Engineer: The target is the Holliday junction branch migration complex subunit RuvA, from Coprothermobacter.

Target sequence: MLLKVSGTLSQEDESYWFSLKTGLSIEVTRCTTRAGDGEYLFFVSFDNDIRVFVFSNKEEFGLFQVLKNVKGVGNIKASRILSLYDVQQLLNMIKAGDEHELALLPGIGERTAKRIVAELSGRLTHTRHDFDNDFMEVVNAACDLGYERNVVTELLNGSSEWRDKTLEDALRWVIRELNKKA

Starting minibinder: QKKFSAEELAKAQQEYDAAMRELRKEFKKFKKKRKHMSKKEAKKQEEKFEQIAAFLAQEFLEKYSQ

Analyst: All structures and outcomes here come from computational prediction, with nothing measured in a lab.

Engineer: The first trial is F27Y, in the binder's first helix, where the phenylalanine rests against target F46, D49 and I50. What does a hydroxyl do there?

Analyst: Predicted binding is essentially unchanged, so the starting design remains the parent. The tyrosine keeps only target F46, and its hydroxyl makes no hydrogen bond to the target.

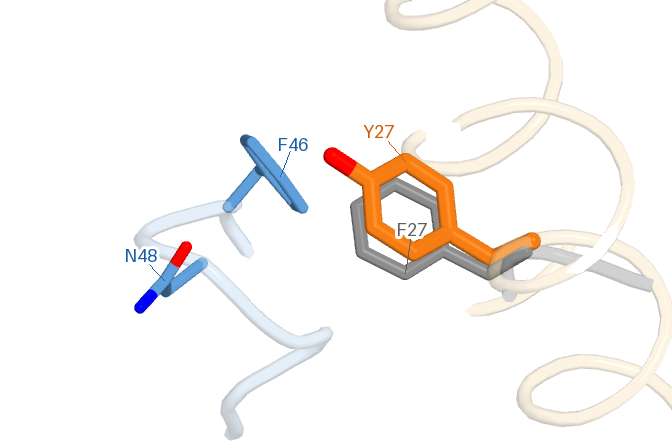
F27Y near target F46 and N48, with the old binder overlaid on the new pose; close-ups show the old side chain in gray, the new in orange and target residues in blue. Throughout, dashed lines are the polar contacts of just the one model drawn; the description keeps to bonds found in a majority of the models.

Engineer: In the second helix, binder A54 touches target M1 and V44. How does A54L fare?

Analyst: It is computed to be about neutral and is not kept. The leucine only grazes target V44, and binder L61 loses target L20. The extra carbons seem to find little to rest on.

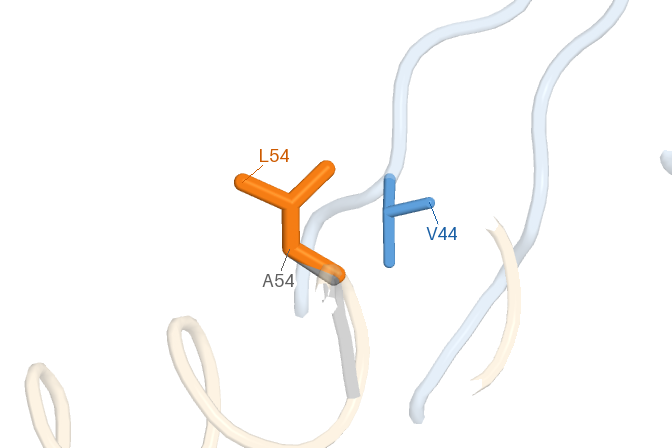
A54L beside target V44, with the old binder overlaid on the new pose.

Engineer: And A54F, replacing that same alanine next to target M1 and V44?

Analyst: Predicted binding is improved, and this becomes the parent. The ring retains target M1 and V44 while also reaching L2 and L3. A broad, flat side chain probably covers this hydrophobic patch at the target's N-terminus in a way that neither alanine nor leucine does.

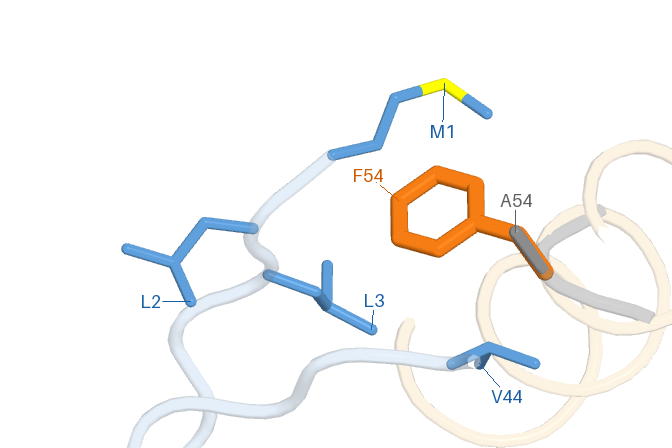
A54F with target M1, L2, L3 and V44.

Engineer: Its neighbor, binder A53, makes only glancing contact with target V44 and I50. What happens with A53R?

Analyst: That is computed to be strongly unfavorable. The arginine hydrogen-bonds to the backbone of target V44 and lies against V44 and F46. However, binder R24 loses its packing with target D49, binder K31 its hydrogen bond to target N48, and binder F49 its contact with target I50. Fitting a long, charged side chain here may push the neighboring interface out of place.

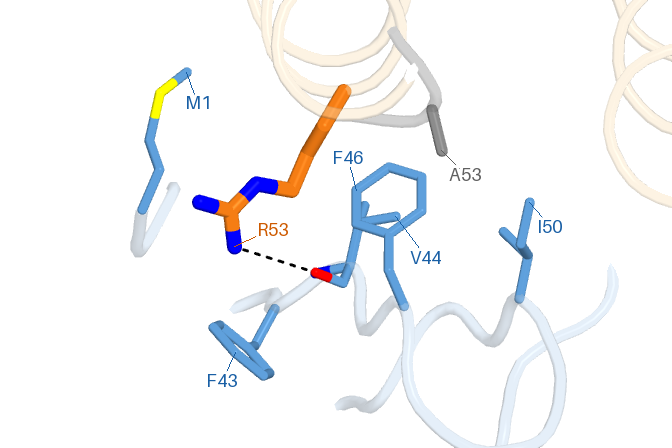
A53R among target M1, F43, V44, F46 and I50.

Engineer: Binder Q58, in the second helix, leans on target L3. What about shortening it with Q58N?

Analyst: Predicted binding is reduced. Asparagine still reaches target L3, but binder F49 and E50 lose packing with target I50 and S45, respectively. The local contact doesn't explain the result, though asparagine generally suits helices less well than glutamine.

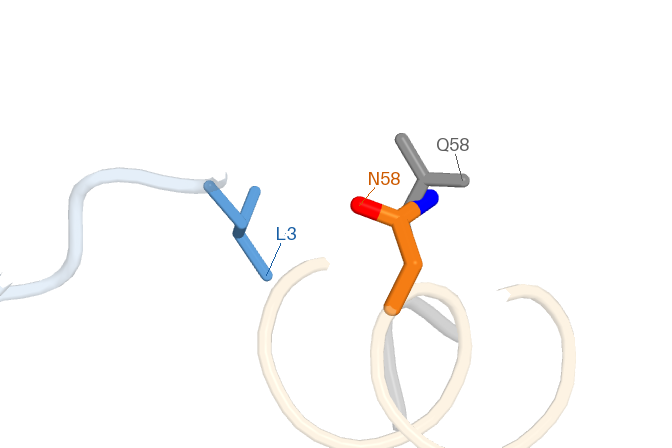
Q58N next to target L3.

Engineer: In the first helix, binder Q13 sits against target L24 and hydrogen-bonds to the backbone of S25. How does Q13D turn out?

Analyst: The change is computed to be highly unfavorable. Aspartate only brushes those target residues and the hydrogen bond is gone, although binder Y64 gains a backbone hydrogen bond to target T22. Aspartate is shorter and cannot donate a hydrogen bond when charged, so it probably cannot engage this strand as glutamine does.

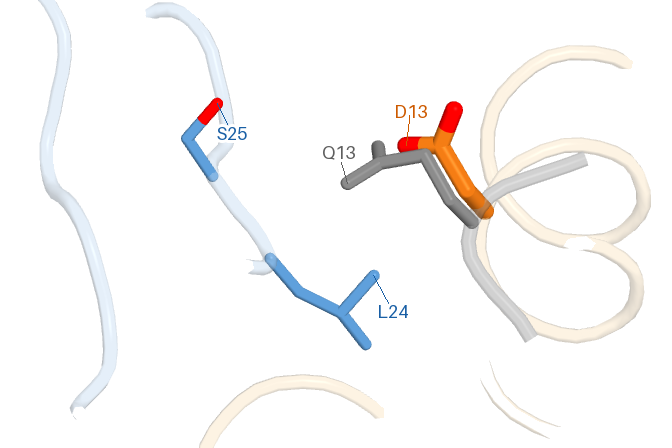
Q13D alongside target L24 and S25.

Engineer: Further along that helix, binder L23 contacts target I50. What does L23Y do?

Analyst: Predicted binding is sharply reduced. Tyrosine still meets target I50, and binder M20 joins it, but binder F27 and F49 both lose that residue. Binder E50 also loses its hydrogen bond to target S45. The larger ring may disturb the hydrophobic cluster around target I50.

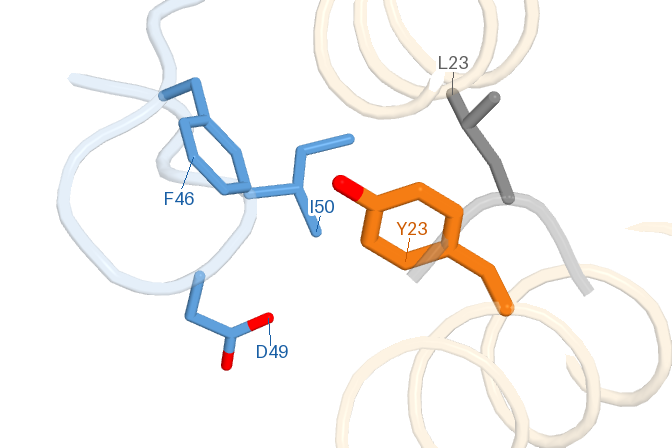
L23Y with target F46, D49 and I50.

Engineer: In the parent, F60 on the second helix lies against target L24. Does F60W make a difference?

Analyst: It is computed to be unfavorable. Tryptophan touches both target L24 and I26, while binder A12 gains target L24 and binder F49 gains target F46. Those additions don't account for the decline, and they show that more contact need not mean a better prediction.

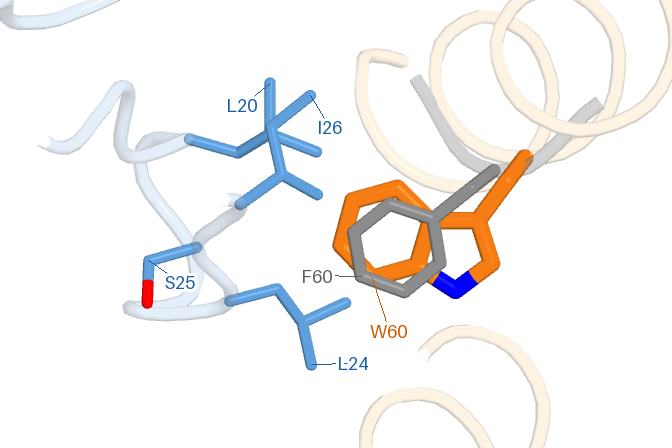
F60W near target L20, L24, S25 and I26.

Engineer: Back to binder Q13, with its contact to target L24 and its hydrogen bond to the S25 backbone. What about Q13K?

Analyst: Predicted binding is reduced, though less than with aspartate. Lysine preserves a hydrogen bond to target S25 but gives up L24. Elsewhere, binder Q51 and Y64 pick up target M1 and T22, respectively, and binder F49 loses target I50. Glutamine's advantage may be that it supplies packing and a hydrogen bond together.

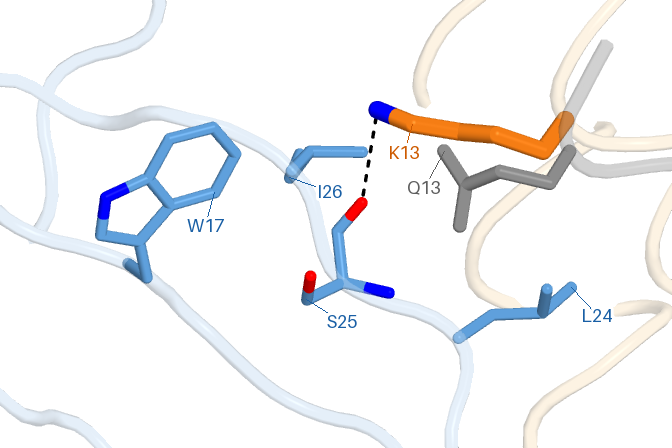
Q13K with target W17, L24, S25 and I26.

Engineer: Next door, binder A12 just skims target L24. How does A12V compare?

Analyst: Valine is computed to be unfavorable. It gets no better purchase on target L24, while binder F60 gains target S25 and binder L61 loses target L20. Its branched side chain may nudge the second helix, and it is also a weaker helix former than alanine.

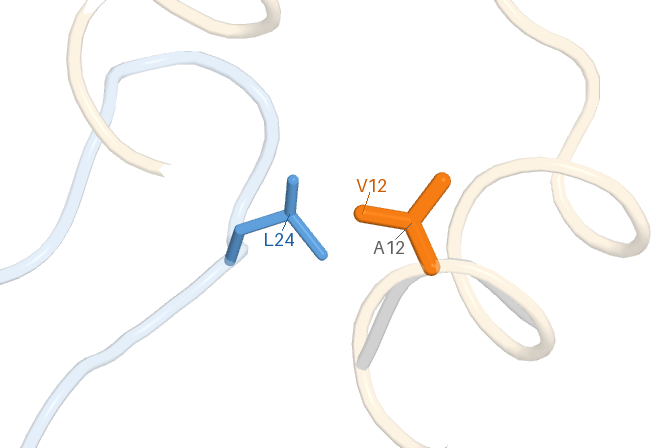
A12V beside target L24, with the old binder overlaid on the new pose.

Engineer: Binder L61, in the second helix, nestles among target L3, V5, F18, L20, I26 and F42. What comes of L61F?

Analyst: Predicted binding is greatly reduced. The ring contacts the same target residues; binder S65 gains target L20, and binder E62 loses target L3. These small shifts hardly explain so large an effect. Possibly this hydrophobic pocket fits leucine's shape and accommodates a rigid ring poorly.

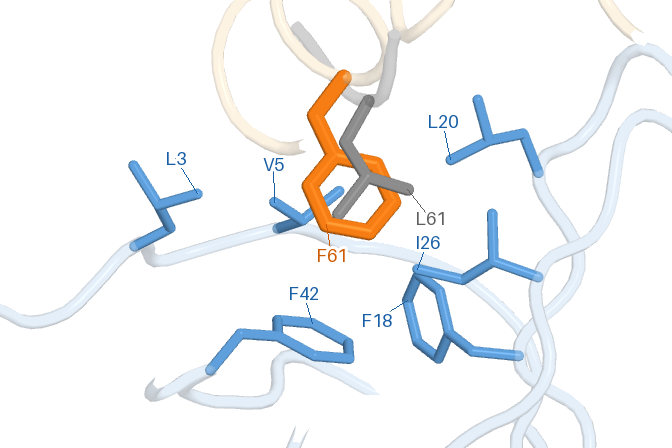
L61F among target L3, V5, F18, L20, I26 and F42.

Engineer: What if Q13F puts an aromatic in place of the binder glutamine that engages target L24 and the S25 backbone?

Analyst: That is computed to be severely unfavorable. The variant cannot be placed reliably on the target, so there are no new contacts to interpret. Phenylalanine cannot make the side-chain hydrogen bond, and its bulk may be an additional problem.

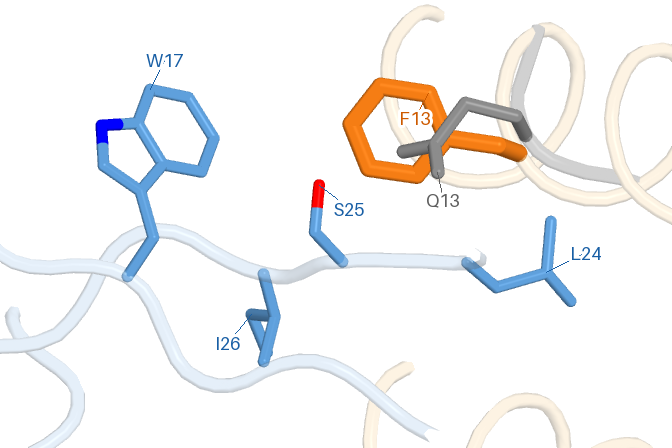
Q13F overlaid on the earlier design's pose, with target W17, L24, S25 and I26.

Engineer: Returning to binder F60, which rests on target L24, how does the polar change F60Q fare?

Analyst: Predicted binding is reduced. Glutamine touches target L24 and I26 and hydrogen-bonds to the S25 backbone, and binder Y64 and S65 add contacts nearby. But binder E50 loses target S45 altogether, and binder L61 loses target L3. Since tryptophan also falls short, phenylalanine's particular size and nonpolar shape may seat the helix best.

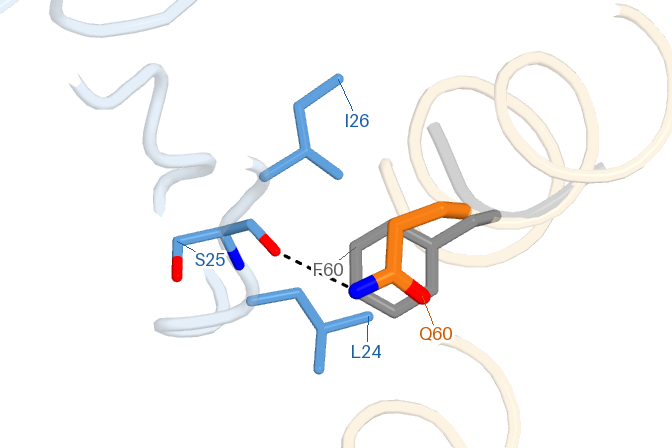
F60Q with target L24, S25 and I26.

Engineer: A turn earlier in that helix, binder A57 makes only faint contact with target L3. What is the effect of A57V?

Analyst: It is computed to be favorable, and the design carrying both F54 and V57 becomes the parent. Valine settles against target V44 and V52, although binder F49 loses target I50. The added methyl groups likely fill a small hydrophobic gap over the target's strands.

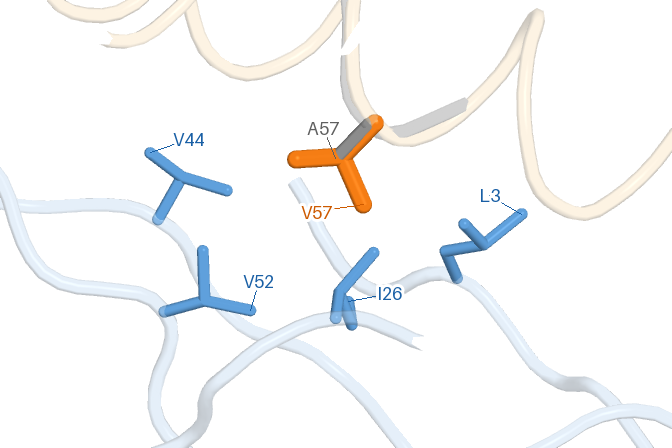
A57V among target L3, I26, V44 and V52.

Engineer: With binder V57 now against target V44 and V52, what does V57Y do?

Analyst: Predicted binding is reduced by a wide margin. Tyrosine keeps those target residues, adds L3 and F42, and hydrogen-bonds to the F42 backbone. Other contacts shift: binder F49 replaces binder E46 against target F46, binder A53 gains target V44, and binder F54 loses target L2. The space probably suits a compact side chain, with a ring forcing the helix to adjust.

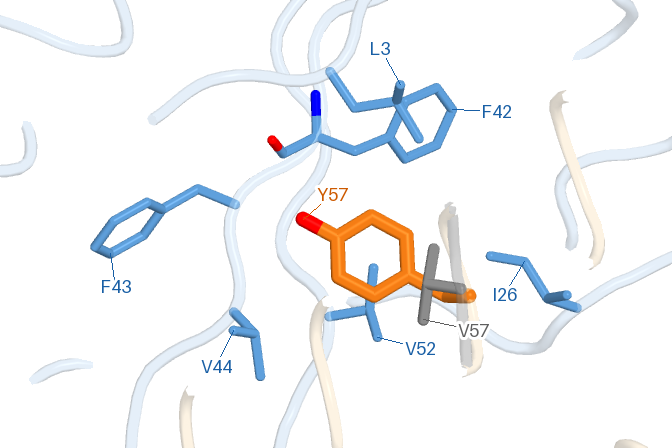
V57Y with target L3, I26, F42, F43, V44 and V52.

Engineer: Binder F54 spans target M1, L2, L3 and V44. How about F54N?

Analyst: The change is computed to be unfavorable. Asparagine holds only target M1 and V44, as the original alanine did, while binder Q58 gains target M1. This supports the idea that the ring's benefit comes from covering target L2 and L3 as well.

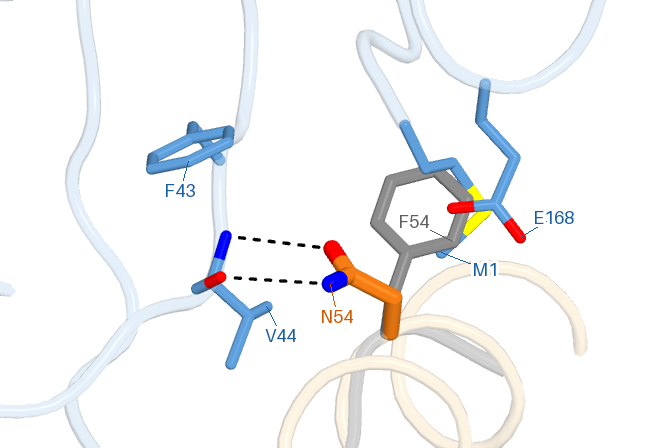
F54N near target M1, F43, V44 and E168, with the old binder overlaid on the new pose.

Engineer: Binder E50, in the second helix, hydrogen-bonds to target S45 and lies against S45 and F46. Does removing its charge with E50Q matter?

Analyst: Predicted binding stays about level, and the parent keeps glutamate. Glutamine retains target F46 and hydrogen-bonds to the backbone of V44 instead. One polar contact seems to stand in for another, so the negative charge looks dispensable.

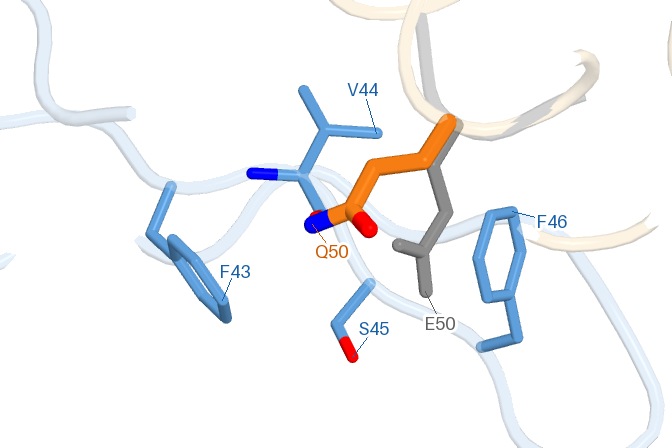
E50Q alongside target F43, V44, S45 and F46.

Engineer: In the first helix, binder Y16 rests on target I26. What about Y16F?

Analyst: It is computed to be roughly neutral, so tyrosine stays. Phenylalanine maintains the contact with target I26, which binder V57 gains and binder F60 and L61 lose; binder F54 also loses target L2. The hydroxyl appears to contribute little.

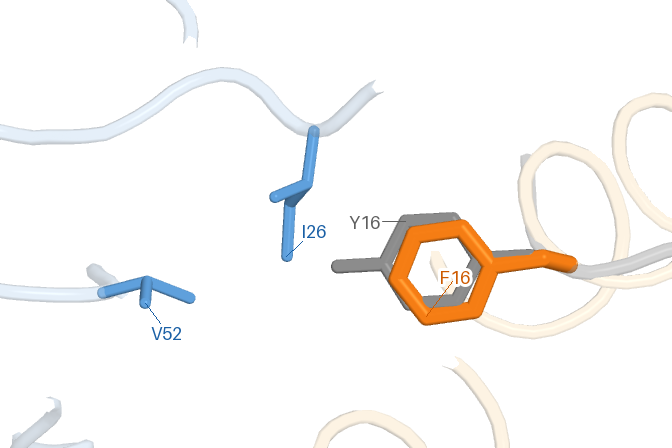
Y16F with target I26 and V52.

Engineer: Which design is best overall?

Analyst: The one carrying A54F and A57V. Its modelled interface is confident, and its predicted binding is greatly improved over the start.

Final sequence: QKKFSAEELAKAQQEYDAAMRELRKEFKKFKKKRKHMSKKEAKKQEEKFEQIAFFLVQEFLEKYSQ

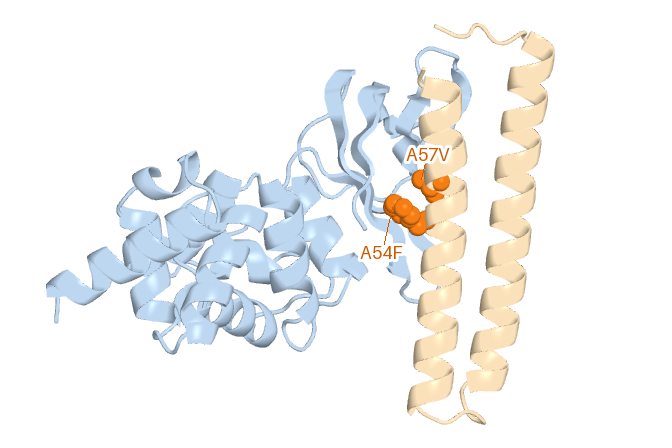
The whole final complex, with the target in pale blue, the binder in pale orange and side chains that differ from the start as orange spheres.

Engineer: So what does this target want from a binder?

Analyst: The predictions favor hydrophobic side chains matched in size to the surface of the target's strands. On the binder's second helix, that means phenylalanine at 54 over target M1, L2, L3 and V44, compact valine at 57 against target V44 and V52, phenylalanine at 60 by target L24, and leucine at 61 in the pocket around target F18 and F42. Glutamine is preferred to asparagine at binder 58.

On the first helix, they favor glutamine at 13 for target L24 and the S25 backbone, and leucine at 23 against target I50. Binder R24 forms a modelled salt bridge with target D49, and binder K31 hydrogen-bonds to the target N48 backbone, though neither position is varied. Either phenylalanine or tyrosine serves at binder 16 and 27, and either glutamate or glutamine at 50.

The predictions argue against replacing binder Q13, enlarging the alanines at 12 and 53 to valine and arginine respectively, putting tryptophan or glutamine at 60, or introducing rings at 23, 57 and 61. Added bulk or a new hydrogen bond is no guarantee of improvement, especially when neighboring contacts give way.